# Substitutions in a nanobody against a Bacteroidota dehydrogenase

The target is a dehydrogenase from Bacteroidota.

Target sequence, possibly a single domain: MKKTFLIAALLLFANSITFAQDDLKAVRATLTDYMEGTSKGQIARIKRAFTPNAALYSVNPDGTEKRLPIATYIGYFKEGQARDRKGKIISVDIVNDAAHAKVEIISGNTRFTDYMLLLKLKDGWKIINKSYTRENIN

Starting nanobody, numbered sequentially along the chain: QLQLVESGGGLVQAGGSMRLSCAASGSVSNHFPGWHRQAPGKQRELVAAITYAGTYYDDSVKGRFTISRDNTKNTVYLQMNSLKVEDTAVYYCARVEWSTDFLDYWGQGTQVTVSS

Backbone model:
């Protein structure tokens, strides 16, 4: 009886570890699609990283909220046009079908800090919004 | 410094038309022009933009508003037709600079008031 309960508990724990590793890999793949898609001008990768109604949020110079629809943001990219832009995943935190991530982007003399909210949807993990800030690093 | 100056705002009756202009200092050939608006008590929202993918319009203005530009005058326009009271807002010209990974430049805004 006690050994049977311990074996069942170990199997449930092992399955939880396997699901956590799969989700982490999938969230990192979505973030990589965003980072590399925007770096290499790979529009299809950018599109699949976000939900269609996603937006990018930042603070205007007057302190008010700026919302940029993802479709307009994607329109700033020309297919195959690379830019000097390097991304790094700083952290990922996942609970079930929800996640947040922190990404750092260095683009020329600018550092971006991106905070992502993600959901696990039927077609995979997607970024549903991004809030971010930029700063001069000279 | 790039400076953007909006003009053409004012009072107009519902159903009427109005054309906004935004003149820019210096060259803007590698910029993406856009118009935003902010109604009282609301967030600033993107109304129209020109990108590599063509023109973008918010659903609330599609078919009524047209963004265009004249690069020889460094000027972008917003033609607003069939105006509604809910189009009342401060309209801001914006430019997004490609080379700085999309840094924004903003005008001071121009008031558009649509009376019933």
């Amino acid at each position: 009886m006690k050994k049977t309960f311990l074996i069942a508990a170990l199997l449930l724990f092992a399955n939880s570890i396997t699901f956590a590793q799969d989700d982490l890999k999938a969230v990192r793949a979505t973030l990589t699609d965003y980072m590399e898609g925007t770096s290499k001008g790979q529009i299809a990768r950018i599109k699949r990283a976000f939900t269609p109604n996603a937006a990018l949020y930042s603070v205007n110079p007057d302190g008010t909220e700026k919302r940029l629809p993802i479709a307009t943001y994607i329109g700033y990219f020309k297919e195959g046009q690379a830019r000097d832009r390097k991304g790094k995943i700083i952290s990922v935190d996942i609970v079930n079908d929800a996640a947040h991530a922190k990404v750092e982007i260095i683009s020329g003399n600018t550092r971006f800090t991106d905070y992502m909210l993600l959901l696990k949807l039927k077609d995979g993990w997607k970024i549903i919004n991004k809030s971010y800030t930029r700063e001069n690093i000279n | 410094q790039l400076q953007l100056v909006e003009s053409g705002g004012g009072l107009v009756q519902a159903g009427g038309s109005m054309r906004l202009s935004c003149a820019a200092s210096g060259s803007v050939s590698n910029h993406f022009p856009g118009w935003h608006r902010q109604a009282p008590g609301k967030q600033r929202e993107l109304v129209a933009a020109i990108t590599y993918a063509g023109t973008y319009y918010d659903d609330s203005v599609k078919g009524r508003f047209t963004i265009s530009r004249d690069n020889t005058k460094n000027t972008v326009y917003l033609q607003m037709n069939s105006l509604k009271v809910e189009d009342t807002a401060v309209y801001y010209c914006a430019r997004v600079e490609w080379s700085t990974d999309f840094l924004d430049y903003w005008g001071q805004g121009t008031q558009v008031t649509v009376s019933s």

Every structure and every effect on binding described here is a computer prediction, and none is measured.

## 1. Binder positions 52 and 56

Q: What do p.Tyr52Leu and p.Tyr56Leu do in CDR2?

A: The mutant is predicted to bind more weakly than the starting nanobody, which remains the baseline, the best design so far. Leu52 keeps the backbone hydrogen bond to target Gly75 and the contact with Lys78, but loses the tyrosine's contacts with Tyr76 and Phe77. Binder Leu56 sits closer against target Thr72, apparently without making up the difference.

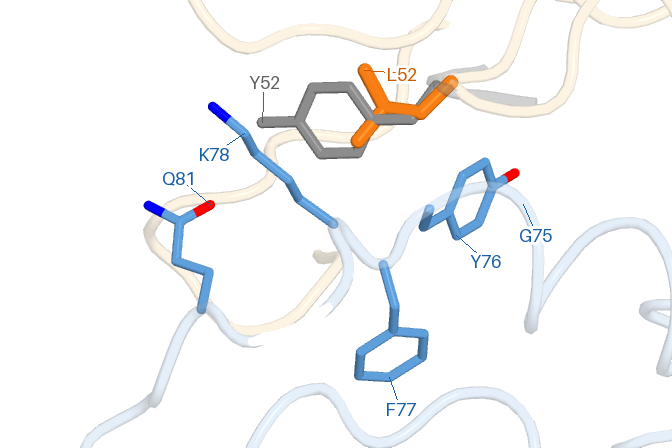
The p.Tyr52Leu site, with the old side chain gray, the new one orange, and target Gly75, Tyr76, Phe77 and Lys78 blue. Dashes in these pictures mark polar contacts in a single prediction; the text goes by what most predictions agree on, which may be fewer bonds.

## 2. Binder positions 52 and 96

Q: What if p.Tyr52Leu is paired with p.Val96Asn in CDR3?

A: This pair is predicted to bind far more weakly than the baseline. Here Leu52 retains the tyrosine's contacts, and Asn96 meets target Tyr76 as valine does. A polar amide may suit that aromatic surface poorly, although its effect is not isolated. Binder Asp101 also loses its hydrogen bond to target Ser107.

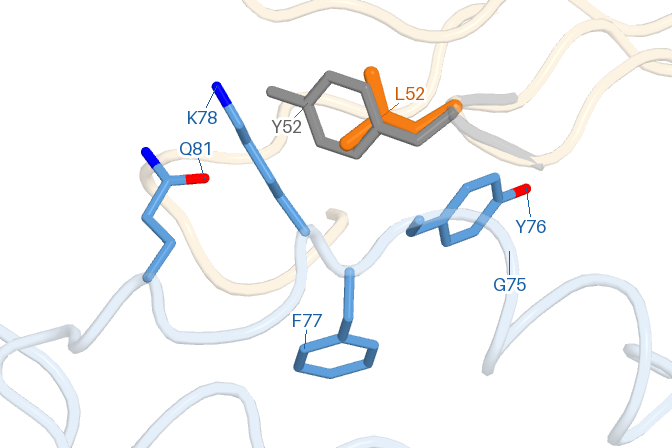
The p.Tyr52Leu site beside target Gly75, Tyr76, Phe77 and Lys78.

## 3. Binder positions 96 and 98

Q: How does CDR3 respond to p.Val96Phe and p.Trp98Phe?

A: Predicted binding is weaker. Phe96 still touches target Tyr76. Phe98 lies among target Tyr73, Tyr76, Phe77 and Arg83, giving up the tryptophan's contact with Gln81 and backbone hydrogen bond to Arg83. The salt bridge from binder Arg44 to target Asp62 also disappears, so the added aromatic packing may come at the cost of polar contacts.

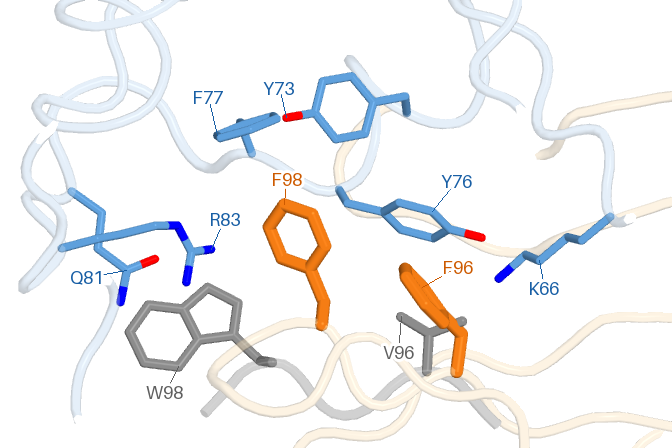
Substitutions p.Trp98Phe and p.Val96Phe with target Tyr73, Tyr76, Phe77, Gln81 and Arg83.

## 4. Binder positions 56 and 98

Q: What follows from p.Tyr56Asn and p.Trp98Tyr?

A: The mutant is predicted to bind more tightly, and both substitutions enter the baseline. Where Tyr56 only grazes target Pro69 and Thr72, Asn56 hydrogen-bonds to Thr72. Tyr98 preserves the tryptophan's contacts and adds hydrogen bonds to target Gln81 and Arg83. In the framework, binder Gln43 gains contact with target Arg67, and binder Arg44 forms a backbone hydrogen bond with target Glu65. Better polar pairing plausibly helps, but neither substitution can be credited alone.

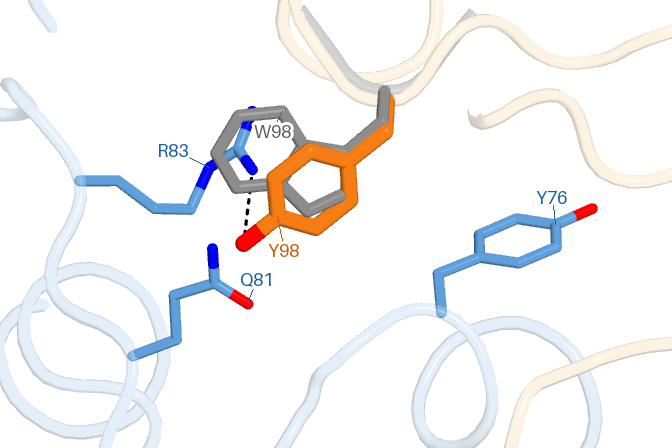
The p.Trp98Tyr site with target Tyr76, Gln81 and Arg83.

## 5. Binder positions 52 and 100

Q: What happens with p.Tyr52Ser and p.Thr100Asp?

A: Against the new baseline, this mutant is predicted to bind much more weakly. Ser52 hydrogen-bonds to the target backbone at Gly75 and Tyr76, but lacks the ring that rests against Tyr76, Phe77 and Lys78. In CDR3, Asp100 and its neighbor Asp101 both lose backbone hydrogen bonds to target Arg134. Either site could contribute.

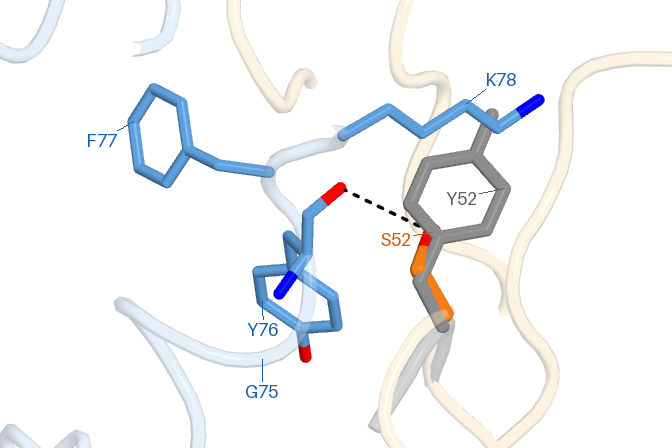
The p.Tyr52Ser site beside target Gly75, Tyr76, Phe77 and Lys78.

## 6. Binder positions 53 and 101

Q: How do p.Ala53Val and p.Asp101Tyr fare?

A: Predicted binding weakens sharply. Binder residue 53 only skims target Gly75 in either form. Asp101, however, forms salt bridges with target Arg83 and Arg85 and hydrogen bonds with Ser107 and Arg134, whereas Tyr101 makes only glancing contacts. Removing a compact negative charge from this basic patch is the likelier cause.

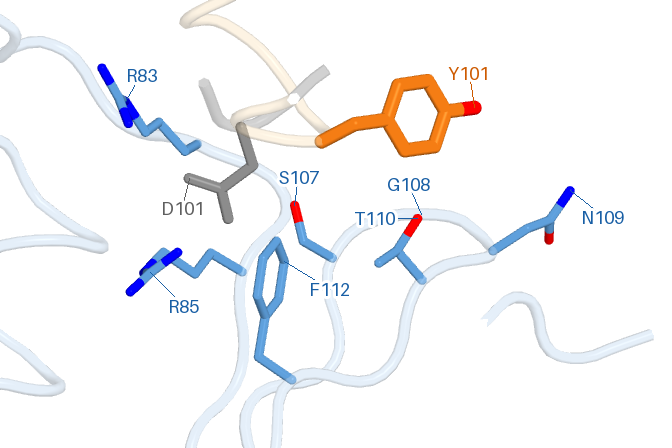
The p.Asp101Tyr site with target Arg83, Arg85, Ser107 and Phe112.

## 7. Binder positions 32 and 103

Q: What is the effect of p.Phe32Val in CDR1 with p.Leu103Asp in CDR3?

A: Together they are predicted to make the nanobody bind far more weakly. Val32 still touches target Tyr76, and Asp103 turns a packing contact with target Arg134 into a salt bridge. These local contacts do not explain the drop. Farther away, binder Arg44 loses its links to target Asp62 and Glu65, which may signal a shifted fit.

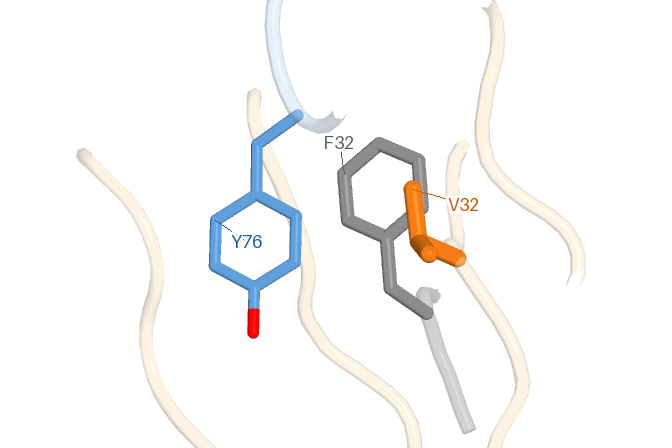
The p.Phe32Val site next to target Tyr76.

## 8. Binder positions 51 and 100

Q: What comes of combining p.Thr51Ile with p.Thr100Asp?

A: The combination is predicted to bind more weakly. Ile51 lies against target Gly75 and Tyr76, as threonine does. Asp100 loses the backbone hydrogen bond to target Arg134 and finds no lasting partner, while binder Asp101 loses its salt bridge to target Arg83 and hydrogen bond to Ser107. As in mutant 5, adjacent aspartates may unsettle CDR3.

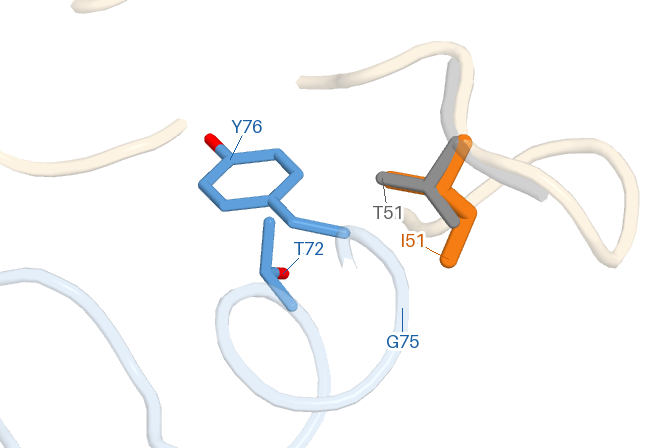
The p.Thr51Ile site with target Thr72, Gly75 and Tyr76.

## 9. Binder positions 101 and 102

Q: What do p.Asp101Gly and p.Phe102Tyr do?

A: Much weaker binding is predicted. Gly101 has no side chain to pair with target Arg83 and Arg85. Phe102 nestles among target Tyr73, Tyr76, Phe77 and Arg83, but Tyr102 relocates, hydrogen-bonding to target Tyr34, Tyr73 and Lys130. The loop appears to rearrange, and its new bonds seem a poor exchange for the old anchors.

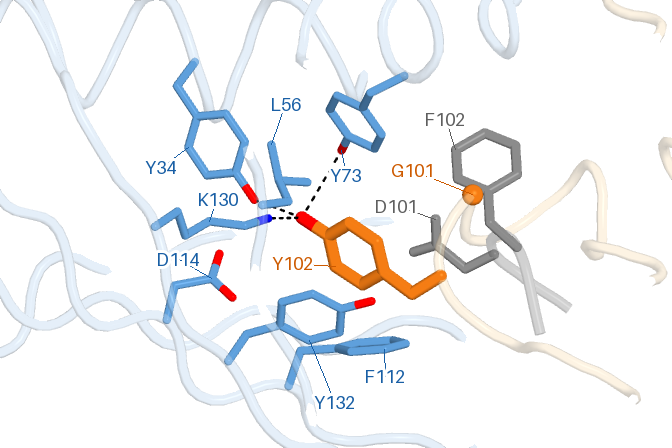
Substitutions p.Phe102Tyr and p.Asp101Gly with target Tyr34, Tyr73, Phe112 and Lys130.

## 10. Binder positions 32 and 52

Q: How does the baseline respond to p.Phe32Leu and p.Tyr52Phe?

A: With these changes it is predicted to bind more weakly. Leu32 maintains contact with target Tyr76. Phe52 keeps the backbone bond to target Gly75 and touches Tyr76 and Lys78, but no longer Phe77. Binder Tyr98 also loses a hydrogen bond to target Arg83. Even conservative changes may alter how the loops sit here.

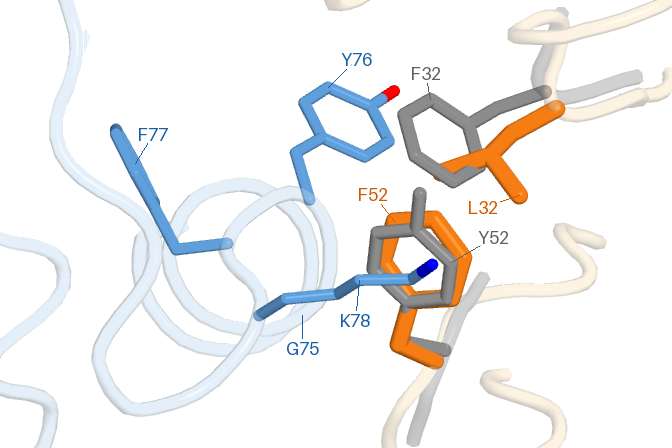
Substitutions p.Tyr52Phe and p.Phe32Leu beside target Gly75, Tyr76, Phe77 and Lys78.

## 11. Binder positions 98 and 102

Q: What if CDR3 receives p.Tyr98Asp and p.Phe102Asp?

A: The mutant is predicted to bind far more weakly. Asp98 makes a salt bridge with target Arg83 but loses contact with Gln81. Asp102 leaves the target's aromatic cluster of Tyr73, Tyr76 and Phe77 to pair with Lys66 and Tyr132. The new salt bridges probably cannot repay the loss of ring packing.

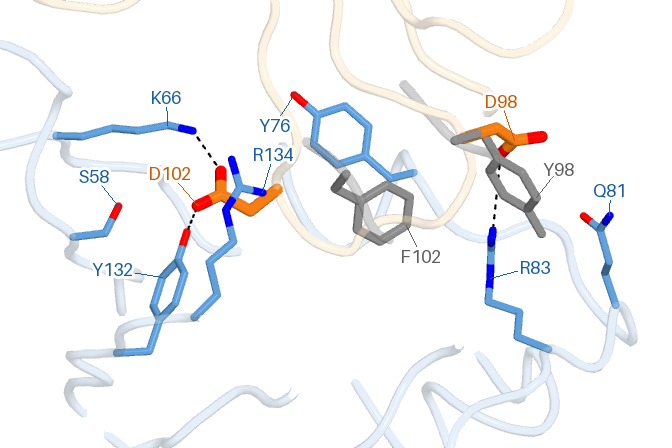
Substitutions p.Phe102Asp and p.Tyr98Asp with target Lys66, Gln81, Arg83 and Tyr132.

## 12. Binder positions 102 and 103

Q: What results from p.Phe102Glu and p.Leu103Glu?

A: Predicted affinity falls steeply. Glu102 abandons the aromatic cluster for a salt bridge with target Arg85 and contacts with Phe112 and Arg134. Glu103 scarcely reaches target Arg134, against which leucine rests. Nearby arginines, it seems, do not make an acid a good replacement for a hydrophobic side chain.

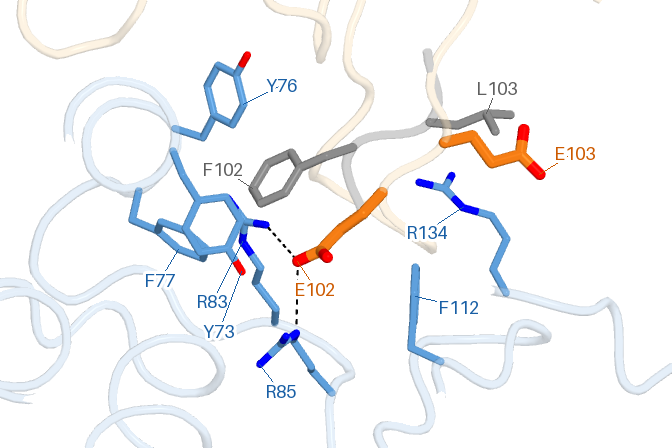
Substitutions p.Phe102Glu and p.Leu103Glu with target Tyr73, Tyr76, Phe77, Arg85 and Arg134.

## 13. Binder positions 52 and 102

Q: How do p.Tyr52Val and p.Phe102Leu compare with the baseline?

A: This mutant is predicted to bind much more weakly. Val52 loses contact with target Phe77. Leu102 still meets target Tyr73 and Tyr76, but misses Phe77 and Arg83. New hydrogen bonds from binder Thr51 and Ala53 to target Gly75 apparently do not compensate, suggesting that ring size and shape matter at one or both sites.

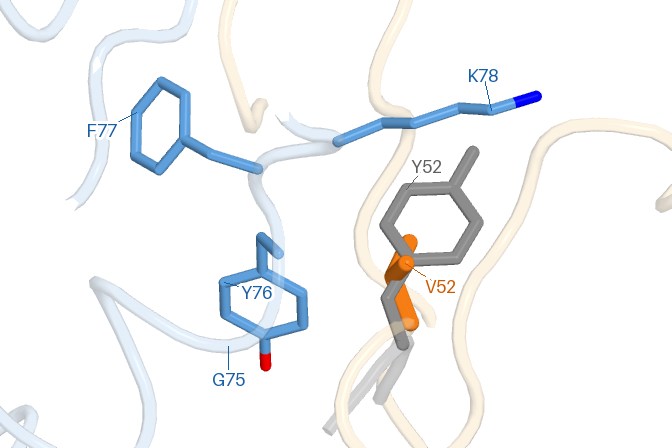
The p.Tyr52Val site beside target Gly75, Tyr76, Phe77 and Lys78.

## 14. Binder positions 32 and 51

Q: What happens with p.Phe32Tyr and p.Thr51His?

A: The prediction is for far weaker binding. Tyr32 adds a hydrogen bond to the backbone of target Tyr76. His51 adds one to the backbone of target Gly75 but loses contact with Tyr76. Meanwhile, binder Gln43 parts from target Glu65 and Arg67, and binder Arg44 loses its salt bridge to target Asp62. The larger side chains may tilt the nanobody away from these framework contacts.

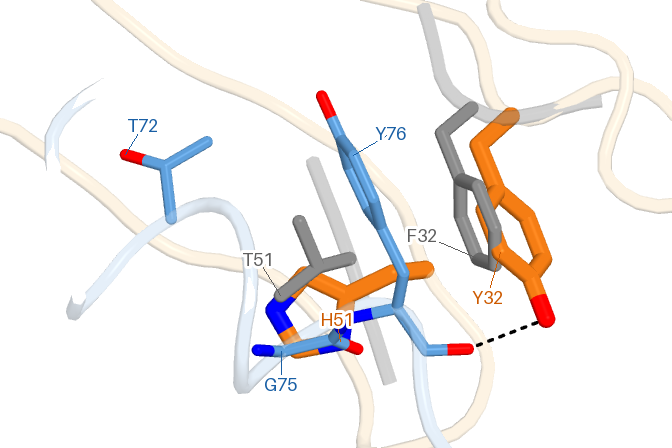
Substitutions p.Thr51His and p.Phe32Tyr with target Thr72, Gly75 and Tyr76.

## 15. Binder positions 32 and 104

Q: What is the effect of p.Phe32Met and p.Asp104Glu?

A: The mutant is predicted to bind more tightly and becomes the baseline. Met32 keeps the contact with target Tyr76. The longer Glu104 retains the salt bridge to target Lys66 and now also lies against it. Binder Gln38, Gln43 and Ala53 gain hydrogen bonds to target Thr64, Glu65 and Gly75, respectively, although binder Tyr52 loses contact with target Tyr76 and Phe77. The flexible new side chains may let the interface settle, but their separate effects are unknown.

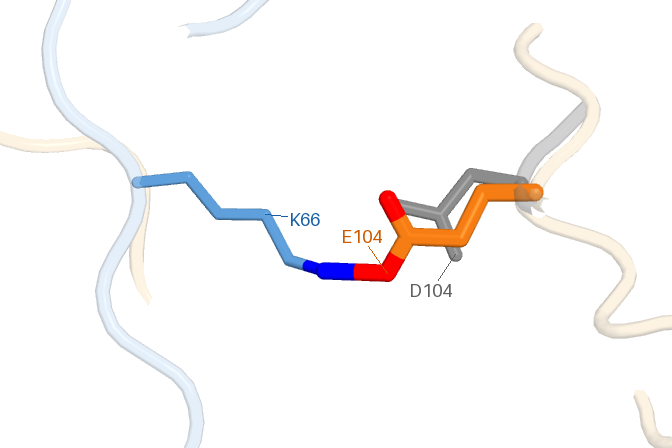
The p.Asp104Glu site next to target Lys66.

## The resulting design

Mutant 15 is the best overall and is predicted to bind more tightly than the starting nanobody. It carries p.Phe32Met, p.Tyr56Asn, p.Trp98Tyr and p.Asp104Glu.

Final sequence: QLQLVESGGGLVQAGGSMRLSCAASGSVSNHMPGWHRQAPGKQRELVAAITYAGTNYDDSVKGRFTISRDNTKNTVYLQMNSLKVEDTAVYYCARVEYSTDFLEYWGQGTQVTVSS

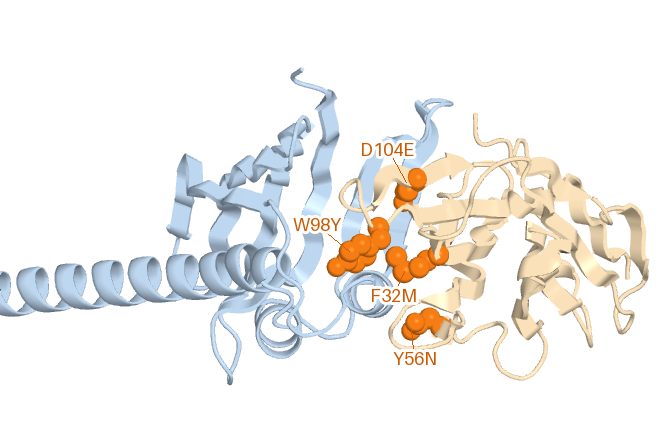
The whole final complex, with the target pale blue, the binder pale orange and side chains that differ from the start as orange spheres.

## What this target wants from a binder

Because substitutions come in pairs, preferences at single positions are inferences. In CDR3, the predictions favor Asp101 facing target Arg83 and Arg85, and Phe102 among target Tyr73, Tyr76 and Phe77. Every mutant that replaces either is predicted to bind far more weakly. They also favor a hydrogen-bonding ring, Tyr98, beside target Gln81 and Arg83, and a long acid, Glu104, at target Lys66.

Along the target helix bearing Thr72, Gly75 and Tyr76, the favored binder has a flexible, nonpolar Met32, compact Thr51 and Val96, and a small, polar Asn56. Tyr52 is worth keeping: every mutant replacing it has weaker predicted binding, though ring packing cannot fully explain this, since the final design sheds much of it.

The predictions argue against acids at binder positions 98, 100, 102 and 103, and against extra bulk at 51 and 96. They favor preserving the framework contacts of Gln43 and Arg44 with target Asp62, Glu65 and Arg67, and avoiding new hydrogen bonds or salt bridges that come at the expense of established packing.